Student: The target is an Enterobacteriaceae Rhs core protein with extension: MTVTGAEGYYNATLDYGDGCTTVTDGKGTHRYYYDPDGNILREAAPDGSTTTYEWDEFHHLLARHSPAGRVEKFEYNAALGQLSRYTAADGAEWQYCYDERGLLSNITDPAGQTWTQQCDERGLPVSLVSPTGRRDPAGVHRSGAVVGNIPPG

The starting nanobody is: QVQLQESGGGLVQPGGSLRLSCAASGGTLRFDAMSWVRQAPGEGREWVSSIDDMFNAKFYADSVKGRFTIARDNVKNTLYLLMDSLKSDDTAVYYCAKSPGPHILGLYDHWGQGTQVTVSS

Computed backbone of the complex, before any changes:
Amino acid sequence: MTVTGAEGYYNATLDYGDGCTTVTDGKGTHRYYYDPDGNILREAAPDGSTTTYEWDEFHHLLARHSPAGRVEKFEYNAALGQLSRYTAADGAEWQYCYDERGLLSNITDPAGQTWTQQCDERGLPVSLVSPTGRRDPAGVHRSGAVVGNIPPG
Amino acid sequence: QVQLQESGGGLVQPGGSLRLSCAASGGTLRFDAMSWVRQAPGEGREWVSSIDDMFNAKFYADSVKGRFTIARDNVKNTLYLLMDSLKSDDTAVYYCAKSPGPHILGLYDHWGQGTQVTVSS
Repeated sequence: MTVTGAEGYYNATLDYGDGCTTVTDGKGTHRYYYDPDGNILREAAPDGSTTTYEWDEFHHLLARHSPAGRVEKFEYNAALGQLSRYTAADGAEWQYCYDERGLLSNITDPAGQTWTQQCDERGLPVSLVSPTGRRDPAGVHRSGAVVGNIPPG
Repeated sequence: QVQLQESGGGLVQPGGSLRLSCAASGGTLRFDAMSWVRQAPGEGREWVSSIDDMFNAKFYADSVKGRFTIARDNVKNTLYLLMDSLKSDDTAVYYCAKSPGPHILGLYDHWGQGTQVTVSS
């Protein structure tokens, strides 16, 4: 199967085989390896670097191992299998709690501060409220503050 | 590494609609929070919307709530922003951005090139 874009950057070839999918584009050949249940196990970039994935018996992602020894960990609540803790590659820990509808209601950052998500009657998020008002005085949308590198173009 | 490319921008009249796409290559996105961020001429960047499959959650800025819809197609490894009821204030370059994991919004490690949306009569 071939996926083609207008500018050649999106020109990709998909090749499905024995648990391995190959995507060839302008950057080279990317390889994706799956277990018999369809869970991604490994991604190989054209330069040979790899990302690997660990899964539990219920098909929850437990860990992602990125190049340069970076490891991310994922933990889930026992009741509904919802993400309850994420450990970033630098060791920072995030915690997540859910309301009775199963919607994300609280996020605890690595400093231990808890952010509360409020939803409307349809279950759609409408605000993210800081625990003390010290961070997020635009509160409702402070989580959308832009940080990081600006794209070149 | 992951590369992101937006498309679907253009010129549209007030009240019109557009669908933006963000195609990803070089990595699976479904375990990372994905966002749309826009920048109007002479303005700072403004977060628009985010989606995070790890939480089954979608988030919207107040300025676009009820008019924009974020969606993700994990089979095509593509993020979408469906924009309805467009206003002149929506004129901006729209970027898709990837967070390093199922993160609180606002931390991004990869950005697309951007696609121009212009709303004028």

How does it sit?

Tutor: Every structure and binding verdict here comes from computation rather than experiment. With each chain numbered sequentially, the binder's CDR1 lies by the target's Glu43, Trp55 and Arg64, CDR2 by Leu83 and its neighbours, and CDR3 by Tyr86 and Trp94.

Student: In CDR1, Phe31 rests against the target's Ile40, Tyr53, Trp55 and Leu61. Judge phenylalanine 31 to valine: does predicted binding drop?

Tutor: Yes, it drops, and no reliable binding arrangement emerges. Valine is probably too small to cover that hydrophobic patch.

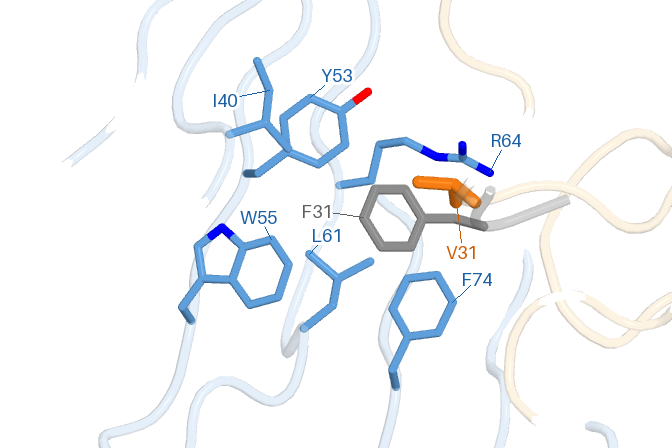
Phenylalanine 31 (gray) to valine (orange), overlaid on the parent's pose, with target Ile40, Tyr53, Trp55 and Leu61 in blue. Dashes in these pictures mark polar contacts in a single prediction; the description keeps to bonds found in a majority of the models.

Student: CDR3's Pro102 touches the target's Phe74, Leu83 and Tyr86. With proline 102 to leucine, would you expect a stronger or weaker binder?

Tutor: Much weaker, with its placement uncertain. Leucine is hydrophobic too, so proline's compact ring or its restraint on the backbone may be what matters.

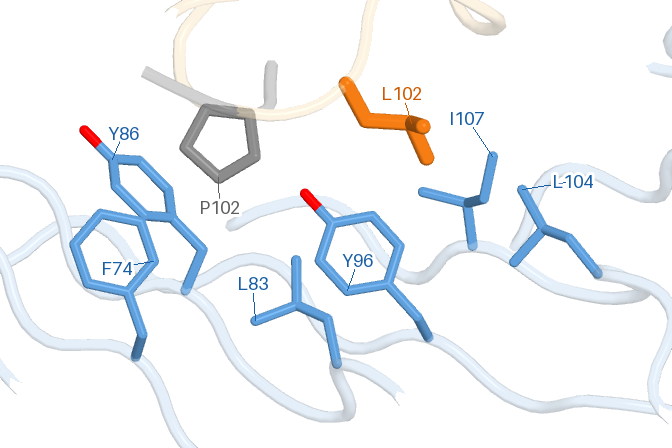
Proline 102 to leucine, beside target Phe74, Leu83 and Tyr86.

Student: CDR2's Met54 meets the target's Phe74, Tyr76 and Leu83. Would methionine 54 to glutamate be preferred over the parent, our best design so far?

Tutor: No, the parent is predicted to bind better. The variant's contacts are unclear, but burying a charge among those hydrophobic side chains is probably costly.

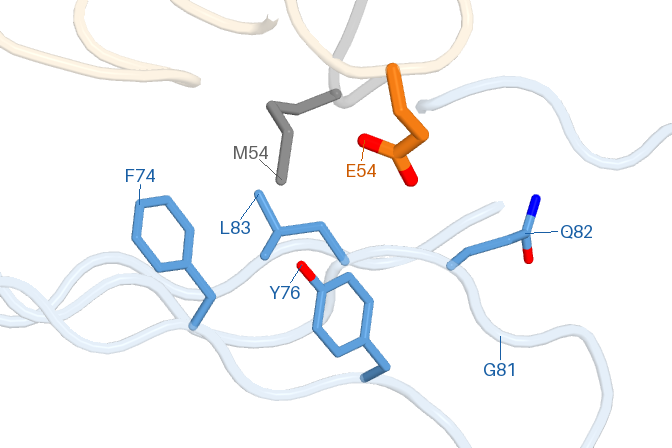
Methionine 54 to glutamate, overlaid on the parent's pose, near target Phe74, Tyr76 and Leu83.

Student: Gly101 in CDR3 only grazes the target's Arg64, Glu72 and Tyr86. How is modelled binding affected by glycine 101 to lysine?

Tutor: Very negatively, leaving no trustworthy pose. There may be no room for a long side chain, or the loop may need a bend that glycine permits.

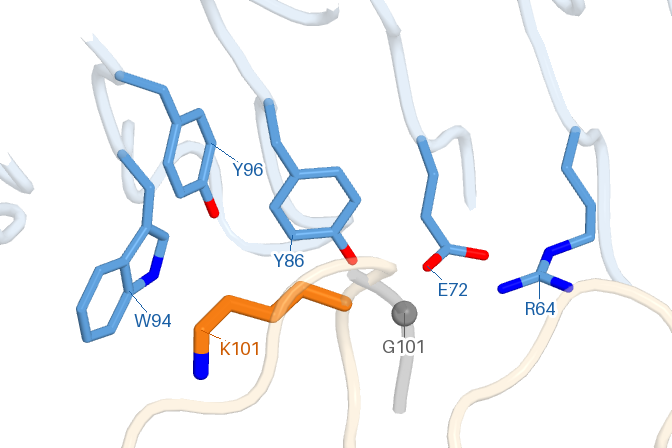
Glycine 101 to lysine, with target Arg64, Glu72 and Tyr86.

Student: At that same spot, judge glycine 101 to histidine: does predicted binding drop?

Tutor: Yes, it drops, though less steeply, and placement is again uncertain. Two differently shaped side chains both hurt, which fits a need for glycine's smallness or backbone freedom.

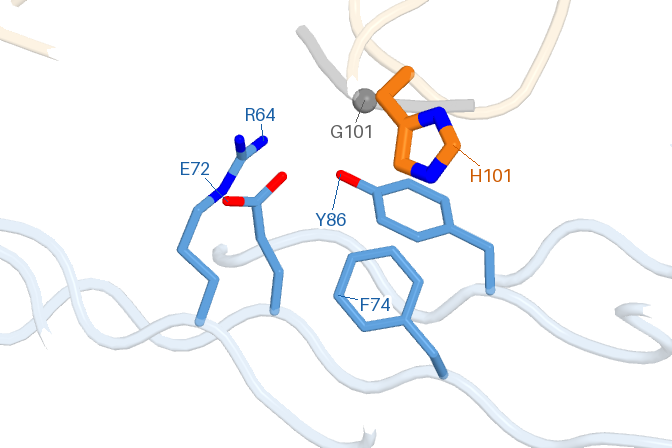
Glycine 101 to histidine, near target Arg64, Glu72, Phe74 and Tyr86.

Student: CDR3's Leu107 leans on the target's Val147. Would you expect leucine 107 to aspartate to give a stronger or weaker binder?

Tutor: Stronger, and this becomes the parent. The binder repositions, and Asp107 has no consistent target partner. Aspartate may suit a position facing water, but its contacts don't explain the gain.

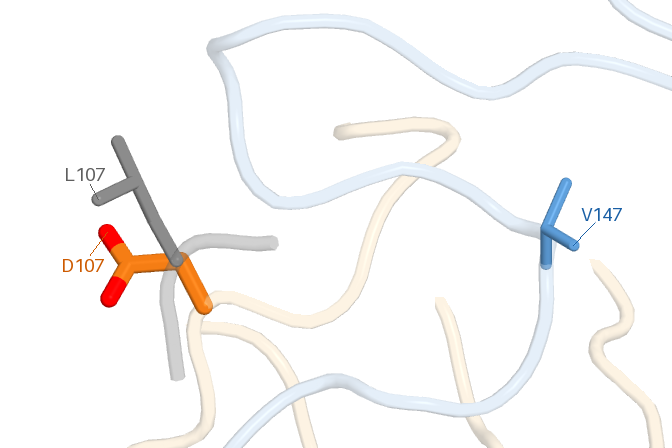
Leucine 107 to aspartate, with target Val147.

Student: Back to the binder's Pro102, against the target's Phe74, Leu83 and Tyr86. Would proline 102 to glutamate be preferred over this new parent?

Tutor: No, computed binding favors the parent. In a shifted pose, Glu102 makes a backbone hydrogen bond to the target's Tyr96, but the binder's Met54 and Ile104 lose the target's Phe74 and Ile107, respectively. The bond apparently cannot repay the lost packing.

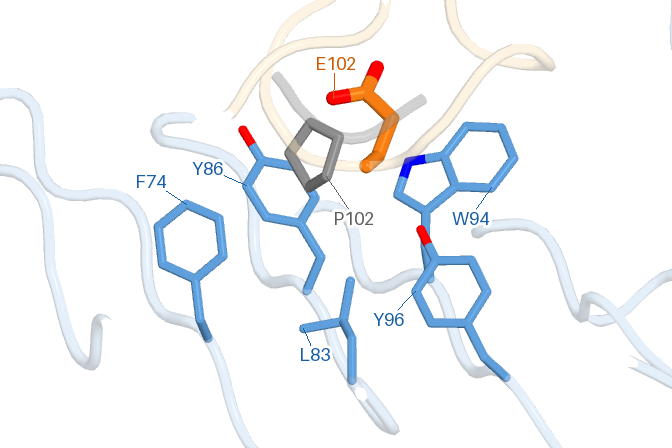
Proline 102 to glutamate, among target Phe74, Leu83, Tyr86 and Tyr96.

Student: In the parent, CDR3's Ile104 contacts the target's Leu104 and Ile107. How is predicted binding affected by isoleucine 104 to valine?

Tutor: It isn't, really, so isoleucine stays. The pose adjusts and valine meets the target's Trp94 instead, perhaps an even exchange of hydrophobic contact.

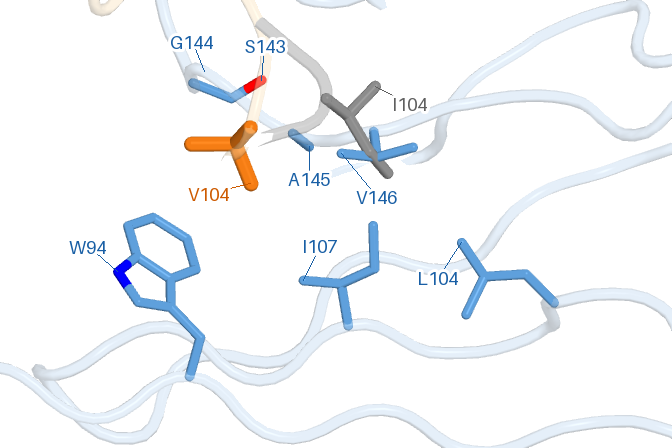
Isoleucine 104 to valine, near target Trp94, Leu104 and Ile107.

Student: CDR1's Arg30 just brushes the target's Asn39 and Trp55. Judge arginine 30 to histidine: does modelled binding drop?

Tutor: Yes, it drops. The binder moves, with His30 making a backbone hydrogen bond to the target's Arg64. Framework Gln5 gains packing and a hydrogen bond with the target's Tyr10, and framework Trp47 reaches the target's His141. These added contacts leave the decline unexplained.

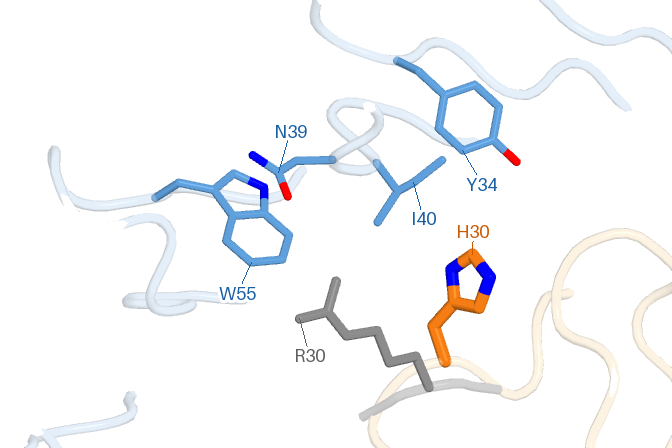
Arginine 30 to histidine, beside target Asn39 and Trp55.

Student: Suppose the next step is proline 102 to methionine, again by the target's Phe74, Leu83 and Tyr86. Is the expected binding stronger or weaker?

Tutor: Weaker. The pose changes and methionine keeps only Phe74. The binder's His103 gains the target's Tyr96, but its Thr28 loses a hydrogen bond to target Glu43, and its Ile104 leaves target Ile107. As with leucine and glutamate, proline's shape seems hard to replace.

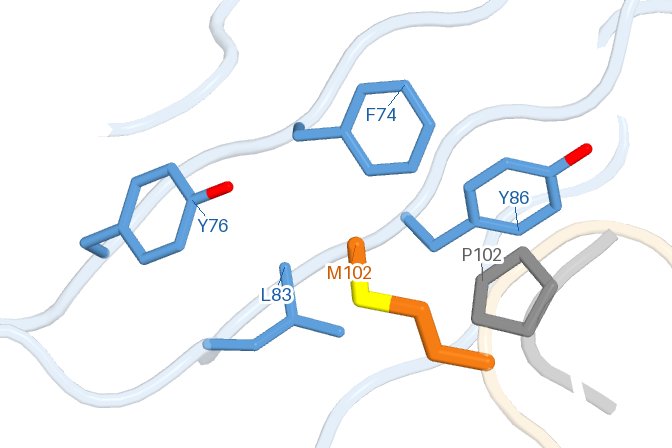
Proline 102 to methionine, with target Phe74, Leu83 and Tyr86.

Student: That Thr28, in CDR1, has backbone and side-chain hydrogen bonds to the target's Glu43. Would threonine 28 to aspartate be preferred over the parent?

Tutor: No, the parent has better predicted binding. Asp28 rests on the target's Ile40 without those bonds. As the binder shifts, its Phe31 loses that same Ile40 and its Gln5 loses target Tyr9. Repulsion between aspartate and Glu43 is a plausible cause.

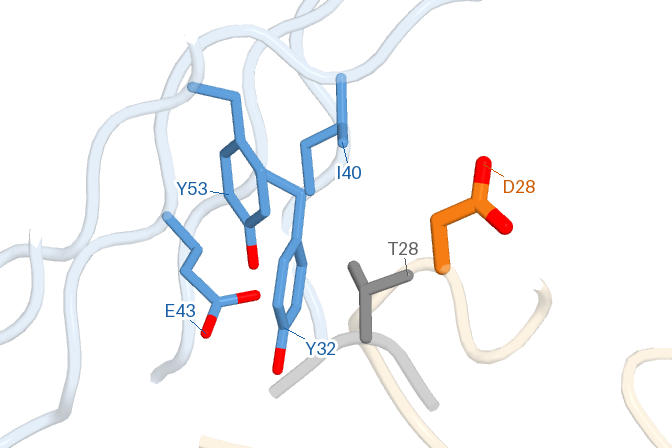
Threonine 28 to aspartate, near target Ile40 and Glu43.

Student: Return to the binder's Phe31, amid the target's Ile40, Tyr53, Trp55 and Leu61. How is computed binding affected by phenylalanine 31 to aspartate?

Tutor: Very negatively, and the variant cannot be placed reliably. Like valine, aspartate lacks the large ring, and it probably pays extra for bringing charge to a hydrophobic patch.

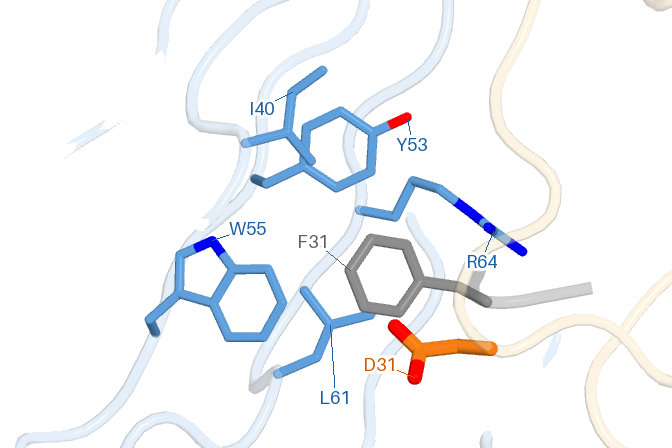
Phenylalanine 31 to aspartate, among target Ile40, Tyr53, Trp55 and Leu61.

Student: CDR2's Phe55 lies against the target's Leu83, Tyr96 and Leu104. Judge phenylalanine 55 to leucine: does predicted binding drop?

Tutor: No, it climbs, and Leu55 joins Asp107 in the parent. Leucine keeps the same partners, while a shift brings the binder's Phe59 onto the target's Leu128. The smaller hydrophobic side chain may let CDR2 settle more snugly.

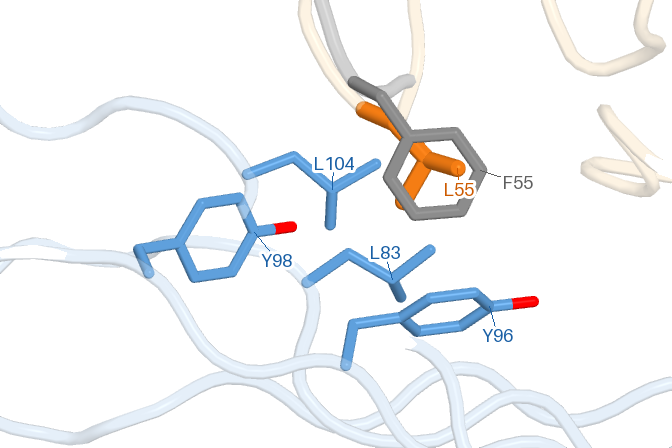
Phenylalanine 55 to leucine, beside target Leu83, Tyr96 and Leu104.

Student: CDR3's Tyr108 touches the target's Val140. With tyrosine 108 to lysine, would you expect a stronger or weaker binder?

Tutor: Neither; the prediction is comparable, so tyrosine stays. Lysine only skims the target's Ala138, suggesting that the Val140 contact contributes little.

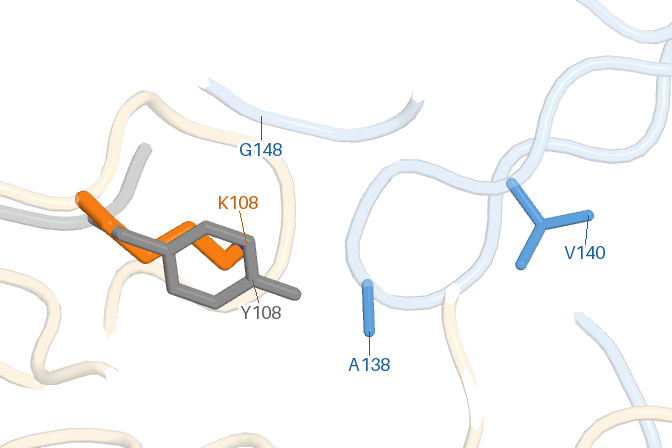
Tyrosine 108 to lysine, near target Ala138 and Val140.

Student: CDR3's His103 sits against the target's Trp94. Would histidine 103 to threonine be preferred over the parent?

Tutor: Yes, it is predicted to bind better, and the mutation is kept. Threonine touches both Tyr86 and Trp94 on the target. The binder's Ser25 gains a hydrogen bond to target Asp25 and its Leu105 reaches target Leu128, although its Pro100 loses a backbone hydrogen bond to Tyr86. A compact side chain may fit these aromatic rings better.

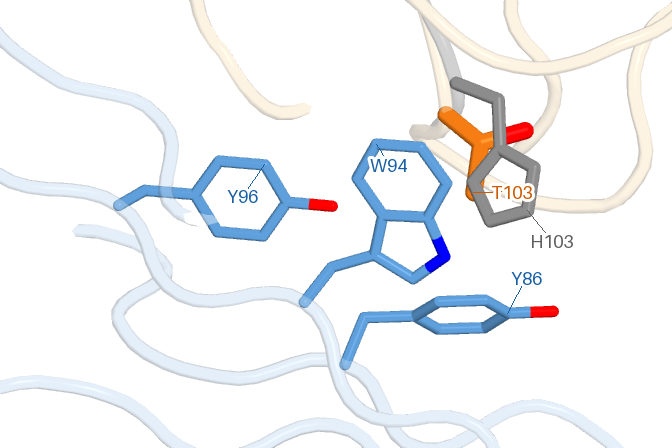
Histidine 103 to threonine, with target Tyr86, Trp94 and Tyr96.

Student: Which design comes out best overall?

Tutor: The one carrying leucine 107 to aspartate, phenylalanine 55 to leucine and histidine 103 to threonine. Its predicted binding is far better than the start's, and its interface is modelled with confidence. Its sequence is: QVQLQESGGGLVQPGGSLRLSCAASGGTLRFDAMSWVRQAPGEGREWVSSIDDMLNAKFYADSVKGRFTIARDNVKNTLYLLMDSLKSDDTAVYYCAKSPGPTILGDYDHWGQGTQVTVSS

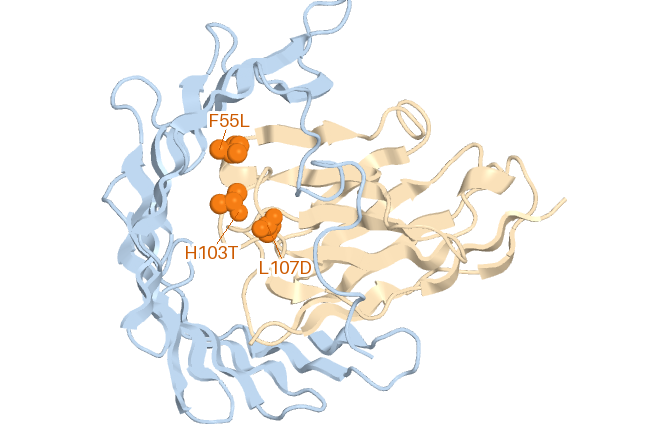
The final complex, with the target pale blue, the binder pale orange and its mutated Leu55, Thr103 and Asp107 side chains as orange spheres.

Student: So what does this target want from a binder?

Tutor: The predictions favor well-fitted hydrophobic side chains across the target's strands. That means a large ring at binder position 31 for the target's Ile40, Tyr53, Trp55 and Leu61, methionine at 54 for its Phe74 and Leu83, and leucine rather than phenylalanine at 55 for its Tyr96 and Leu104.

In CDR3 they favor glycine at 101, proline at 102, compact threonine at 103 and aspartate over leucine at 107, while 104 and 108 tolerate the mutations tried. Binder position 28 appears to need an uncharged hydrogen-bond partner for the target's Glu43. The binder's Phe59 and Leu105 add packing, and its Asp32 forms a salt bridge with target Arg64, though no step tests them.

The predictions argue against acidic residues at binder positions 28, 31 and 54, against shrinking Phe31, and against putting bulkier residues in place of Gly101 or Pro102.